The target is a bacterial CarD family transcriptional regulator.

Target sequence: MQARSEIQFKVGDKAVYPAQGVAEVVNIEEKDIAGNRQRFYVLRILDTDRKIMVPVSNASAVGLRQVISEQEIREIFDILRERTIAFDNQTWNRRYRGFMDKIKTGSIYDVAEVLRDLYRLKTDKQLSFGERRMLDTARTLIVKEIAIARDQTEEQVKTEIEAIFMAN

Starting minibinder: SLPVEALALILYMFRALRPGNPYEEVMDESLERLREILEEMARRGDDEFTRGLRRLYEELRRQFEEVKRRRAAAQ

Co-folded model of the target and the binder:
């Protein structure tokens, strides 16, 4: 017995599909698959106009999620603008573990803190390979979330974020 | 990309583990997808970033098993 997700989309809703970008729910259909009736979101990927079908029961497992709100975006930018104390008295492993601990909170705001802190560390020293990967990955995630929510290009969002750290 | 997908899943899943979250039943599929991503990342080059995400995966798995145990005991 597959329990249904509490987060449900309606026709017309926007959703984020990992690696594909923004999708719109254009229909919800029932289909008979191997003798079982299943419900599907019919999604249109906005960038390509391709339609894909995702079982409602499987939507969370493939990472389908709601678009972040404008208030959440403002909070992300407030975090990125905040100045913090440097972290230069720690070993590489302790700094990396600290970043991973923030990721464990499950909060995009803590990802924004990691991104902010890595940008500031980058101005003070050369980042390790792992830190650079974390910076690049955190930046790409946040850029994609904001670009989707604001209907902007990723380059526009990336430029806006980078300007924060170039202003001292 | 695989690193961004892994990070997104990790964030979603830690948020989903909050007490009273109704998405517990779909976590098995998300954990399996995350495991697959991390294995592929390791095959392409197991570095400290990938090992860090794998440690987070192990923590997610432990916490999710505890949630399942508590739910089973309550029945």
């Amino acid at each position: 017995m597959q329990a249904r997700s509490e987060i449900q989309f309606k026709v017309g809703d926007k959703a984020v599909y990992p690696a594909q970008g923004v999708a719109e729910v254009v229909n919800i259909e029932e289909k008979d698959i191997a003798g079982n009736r299943q419900r599907f979101y019919v999604l249109r990927i906005l960038d390509t106009d391709r339609k894909i079908m995702v079982p409602v029961s499987n939507a969370s497992a493939v990472g389908l999620r709601q678009v972040i709100s404008e208030q959440e975006i403002r909070e992300i930018f407030d975090i990125l603008r905040e100045r913090t104390i440097a972290f230069d008295n720690q070993t590489w492993n302790r700094r990396y573990r600290g970043f991973m601990d923030k990721i464990k909170t499950g909060s995009i705001y803590d990802v924004a803190e990691v991104l902010r802190d890595l940008y500031r560390l980058k101005t003070d020293k050369q980042l390790s390979f792992g830190e650079r990967r974390m910076l690049d990955t955190a930046r790409t995630l946040i850029v994609k979330e904001i670009a989707i929510a604001r209907d902007q290009t990723e380059e526009q969002v990336k430029t806006e974020i980078e300007a924060i750290f170039m202003a001292n | 990309s695989l690193p961004v997908e892994a990070l997104a899943l990790i964030l979603y899943m830690f948020r989903a583990l909050r007490p009273g979250n109704p998405y517990e039943e779909v976590m098995d599929e998300s954990l399996e997808r995350l495991r697959e991503i991390l294995e592929e990342m390791a095959r392409r080059g197991d570095d400290e970033f990938t090992r860090g995400l794998r440690r987070l995966y192990e923590e997610l798995r432990r916490q999710f098993e505890e949630v399942k145990r508590r739910r089973a005991a309550a029945q």

All structures and binding changes here come from computational prediction, with nothing measured in the lab.

Trial 1 is F49A. The binder's F49, on helix 3, sits against target M100, R133, M134 and T137 and makes a backbone hydrogen bond to Y96. Carrying F49A, the binder is predicted to bind far more weakly than the starting design. It no longer docks in any reliable way, probably because a methyl group cannot fill the space the ring leaves.

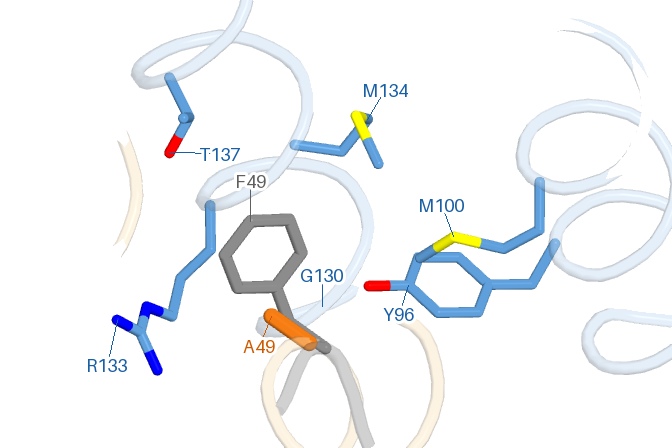
F49A beside target Y96, M100 and M134, with the old side chain gray, the new one orange and target residues blue. Only one of the repeated predictions is pictured each time, with dashes for its possible hydrogen bonds; a bond that most other predictions lack is treated as absent in the text.

Trial 2 is Y23M/S30L/L53Y. Loop residue Y23 and helix 2 residue S30 make no consistent contact, while L53 on helix 3 touches target M100. The modelled interaction loses a great deal of strength against the starting design, and no dependable pose emerges. Tyrosine may crowd the space by M100, but the swaps can't be judged separately.

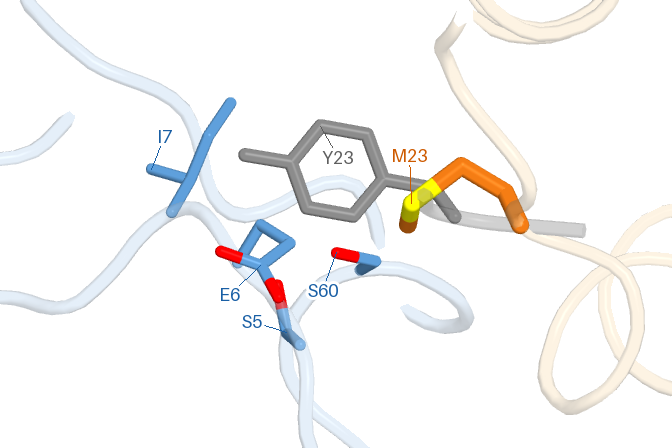
Y23M, overlaid on the earlier pose, with target S5, E6, I7 and S60.

Trial 3, F49H, returns to the ring lying among target Y96, M100, R133, M134 and T137. In the prediction, F49H appears to impair binding. The binder shifts, and histidine hydrogen bonds to Y96 and T137 and keeps R133 and M134, but loses M100. Taken with the alanine result, this suggests the site needs nonpolar bulk, for which hydrogen bonds are a poor substitute.

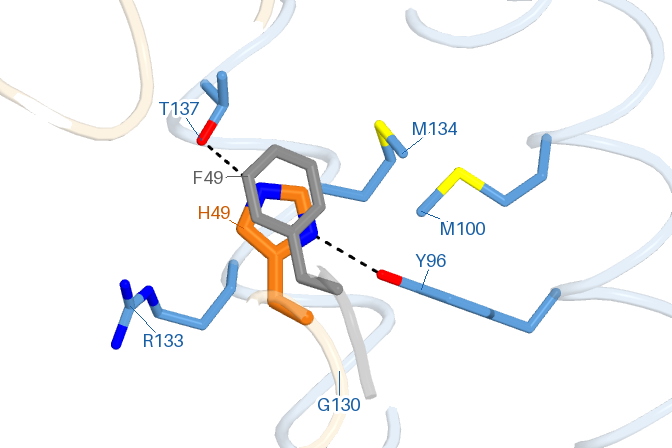
F49H among target Y96, M100, R133, M134 and T137.

Trial 4 is F14L, on helix 1, where the phenylalanine rests on target K104. I'd call F14L a predicted loser for binding. Leucine touches target K104 and G106, while binder R15 loses G106. New contacts from binder P3 to target T137 and binder Y23 to target N58 don't compensate. A flat ring may cover the lysine's hydrocarbon stem better.

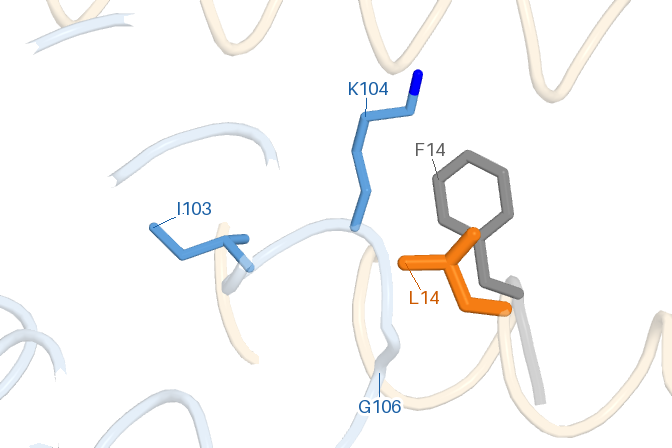
F14L with target I103, K104 and G106.

Trial 5 is V26F, on helix 2, where valine only grazes target A61. With V26F, the binder is expected to hold the target more firmly. The ring reaches target N58 and V62, and a shift in pose brings binder P3 onto target T137 and binder E59 into a salt bridge with target K104. The larger side chain likely spans a gap that valine leaves open. This becomes the best design so far.

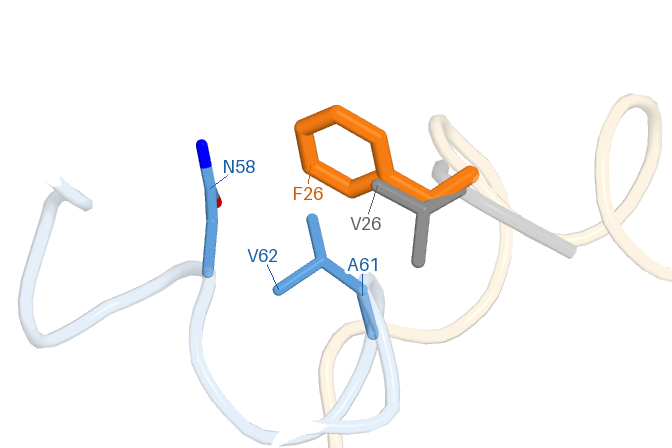
V26F with target N58, A61 and V62.

Trial 6 is E25Y, next door on helix 2, where glutamate has no lasting target contact. Going by the prediction, this swap seems not to matter for binding. Tyrosine touches target A61, and binder Y12 gains a hydrogen bond to target R65, so extra contacts need not bring a benefit. The swap is not kept.

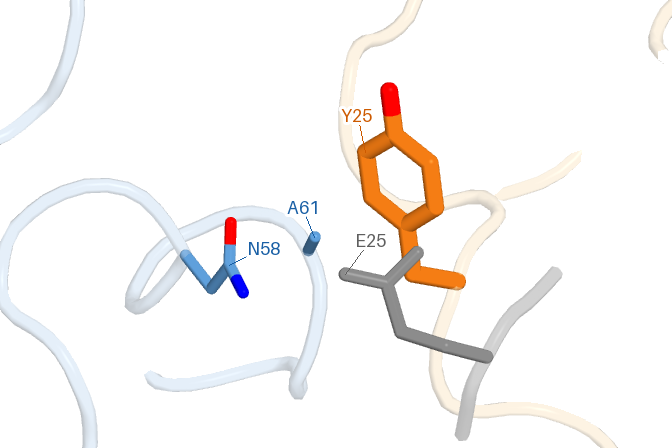
E25Y with target N58 and A61.

Trial 7 is A8F/Y12R/D47L. On helix 1, A8 brushes target L141, and Y12 lies on target V62 and G63 while hydrogen bonding to the A61 backbone. The binder's loop residue D47 touches target F129 and forms a salt bridge with R133. Carrying these swaps, the binder is predicted to be much weaker than the best design so far, and its placement becomes uncertain. Crowding at 8, a charge on a nonpolar patch at 12 and the missing salt bridge are all plausible causes.

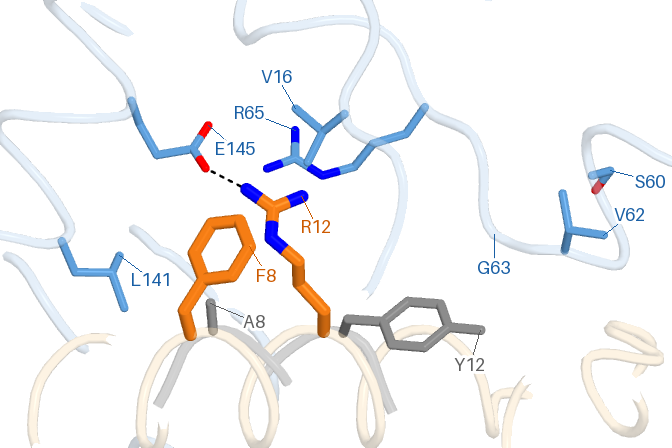
Y12R and A8F with target V62, G63, R65, L141 and E145.

Trial 8 is L53R, replacing the helix 3 leucine that touches target M100. The computed interaction loses much of its strength against the best design so far. There is no trustworthy pose to inspect, but I suspect a long, positive side chain suits neither the greasy methionine nor the nearby target R133.

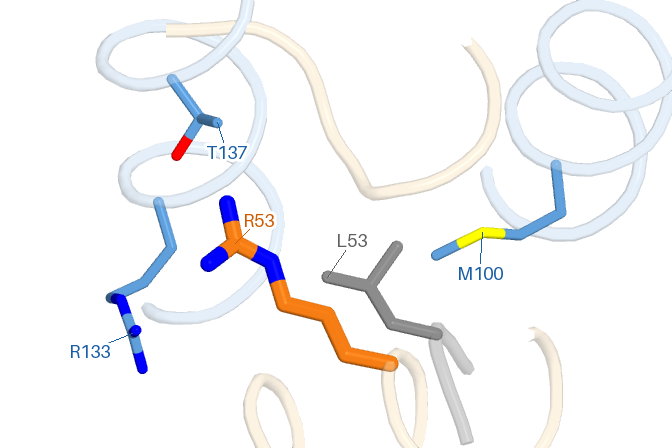
L53R, overlaid on the earlier pose, with target M100, R133 and T137.

Trial 9 is L7I, on helix 1, where leucine nestles against target I103, T137 and L141. L7I appears to impair predicted binding severely. Isoleucine trades L141 for target F99 and the binder moves, so that its P3 and F49 lose target T137 and its L11 loses target V111. The two side chains are isomers, so the likely problem is shape: branching next to the backbone changes how the helix seats.

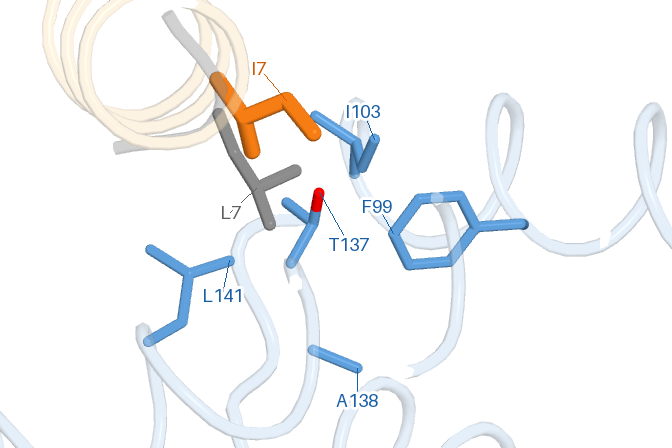
L7I with target F99, I103, T137 and L141.

Trial 10 is Y23D/G45E/T50V. Loop residue Y23 skims target A61, while the binder's G45, in another loop, and T50, on helix 3, just reach target R133. I'd call this combination a predicted winner for binding. D23 has no stable contact, E45 lightly touches target F129 and R133, and V50 still grazes R133. The pose shifts, and binder E59 loses its salt bridge to target K104. Added negative charge near R133 might help, but the contacts don't explain the gain or single out a swap. All three join V26F in the best design so far.

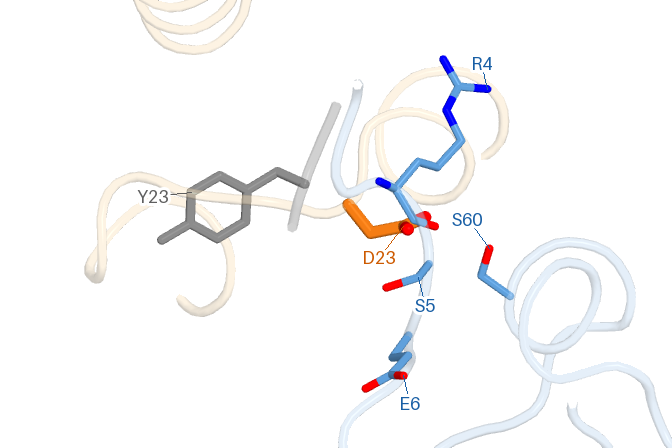
Y23D with target R4, S5, E6 and S60.

Trial 11 is P22F, at a loop proline with no regular target contact. With P22F, the modelled binder holds the target far less firmly. Phenylalanine finds no steady partner either, so contacts offer no explanation. Perhaps proline's rigidity holds the loop in a shape that positions the helices.

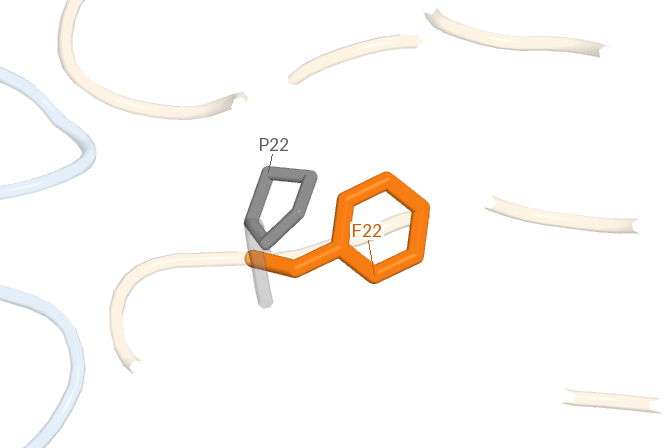
P22F, with no target residue near enough to draw.

Trial 12 is F14W/E45D/L53F. F14 rests on target K104, E45 brushes target F129 and R133, and L53 now only skims target M100. This set seems to hurt predicted binding. W14 and D45 keep the same partners and F53 presses on target M100 and M134, but binder D47 loses its packing against target R133. The larger ring at 53 could be nudging that region, though any of the swaps may contribute.

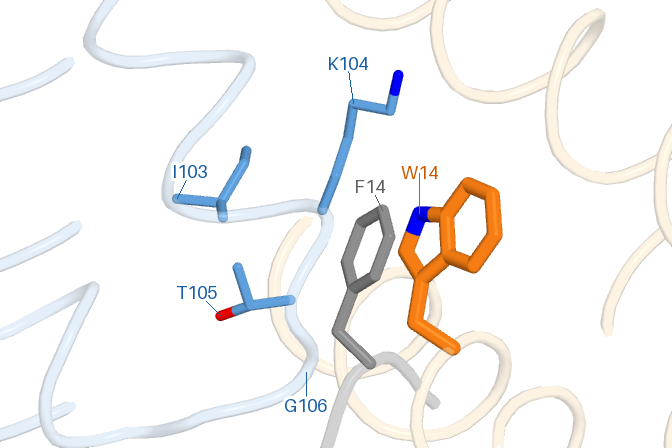
F14W with target I103, K104, T105 and G106.

Trial 13 is F14Y/R18M/F49M. On helix 1, F14 covers target K104 and R18 grazes target T105 and G106, while F49 meets target Y96, R133, M134 and T137. Carrying these swaps, the binder is expected to be far weaker than the best design so far. No convincing complex forms. The earlier swaps at 49 make F49M my suspect, but it isn't tested alone.

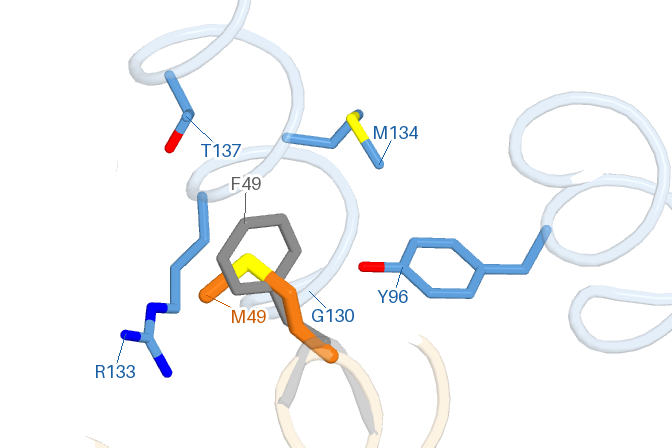
F49M, overlaid on the earlier pose, with target Y96, R133, M134 and T137.

Trial 14 is Y12W. In the current pose, this helix 1 tyrosine makes only glancing contact with target E145. The predicted interaction gains strength over the best design so far. Tryptophan lies across target P18, V62 and G63, and binder L11, F26 and F49 pick up target L141, Y17 and G130, respectively. The broad indole probably covers this nonpolar patch better and helps seat the rest of the binder. Y12W is carried forward.

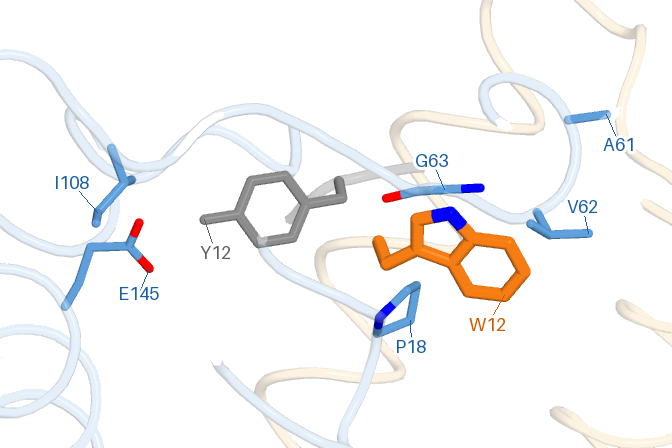
Y12W with target P18, V62, G63 and E145.

Trial 15 is D47L alone, removing the loop aspartate that touches target F129 and pairs with R133. D47L appears to impair computed binding. Leucine holds on to neither residue, and the binder shifts, gaining some contacts while its L9 loses target A19 and its L11 loses target I103. The salt bridge likely pins this loop in a way an uncharged side chain cannot.

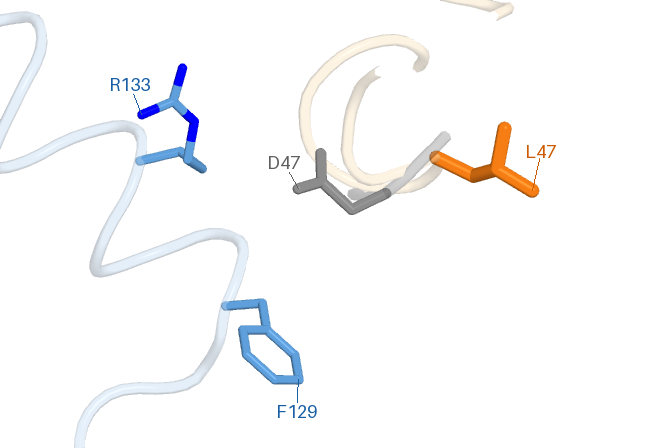
D47L with target F129 and R133.

Trial 16 is P3L, at the start of helix 1, where proline touches target T137. I'd call P3L a heavy loser for predicted binding. Leucine still reaches T137, but binder V4 loses target T137 and L141, and binder L11 also loses L141. Proline may set up the first helical turn so that the residues after it can pack.

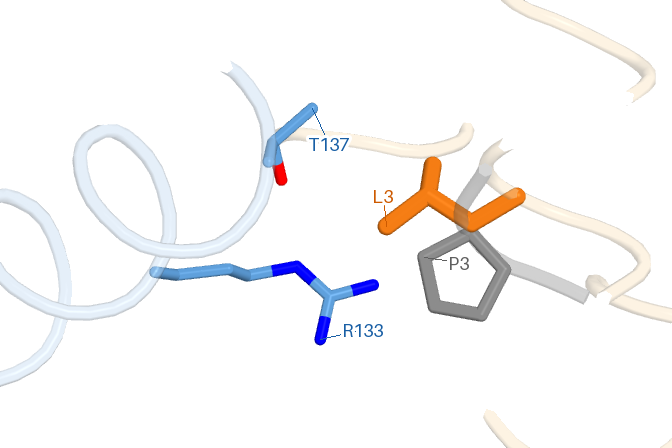
P3L with target R133 and T137.

Trial 17 is V4Y, on helix 1, where valine fits against target T137, T140 and L141. With V4Y, the binder is predicted to hold the target less firmly. Tyrosine keeps T140 and L141 and extends to target K144, but gives up T137. It probably overshoots a spot that a compact side chain fills neatly.

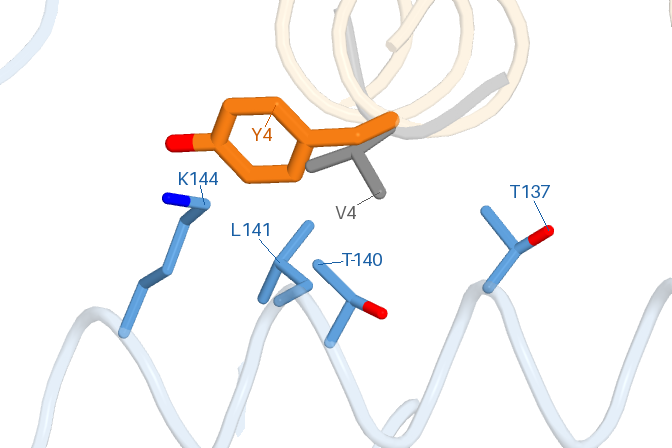
V4Y with target T137, T140, L141 and K144.

The overall best is the trial 14 design, carrying Y12W/Y23D/V26F/G45E/T50V. It has a confidently modelled interface and is predicted to bind far better than the start.

Final sequence: SLPVEALALILWMFRALRPGNPDEEFMDESLERLREILEEMARREDDEFVRGLRRLYEELRRQFEEVKRRRAAAQ

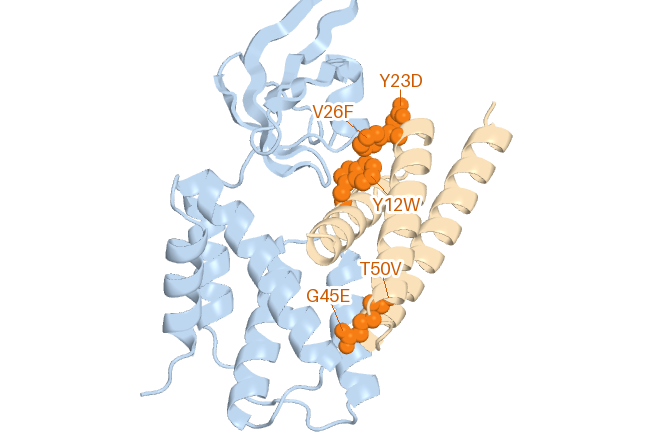
The final complex, with the target pale blue, the binder pale orange and the changed side chains as orange spheres.

For this target, the predictions favor a closely fitted hydrophobic core. On binder helix 1, that means proline at 3, a compact valine at 4 and leucine at 7, which together with L11 cover target I103, T137 and L141. Phenylalanine is preferred at 14, over target K104. On helix 3, they favor phenylalanine at 49, against target Y96, M100 and M134, with leucine at 53.

Around that core, the predictions reward large aromatics at binder 12 and 26, near target Y17, P18 and V62, and an acid at 47 to pair with target R133. Binder D23 hydrogen bonds to target N58 in the final model, though its benefit is only seen together with E45 and V50. The things to avoid are a small or polar residue at 49, positive charge at 53, beta branching at 7, bulk at 4, losing the acid at 47, and trading the prolines at 3 and 22 for large hydrophobic residues.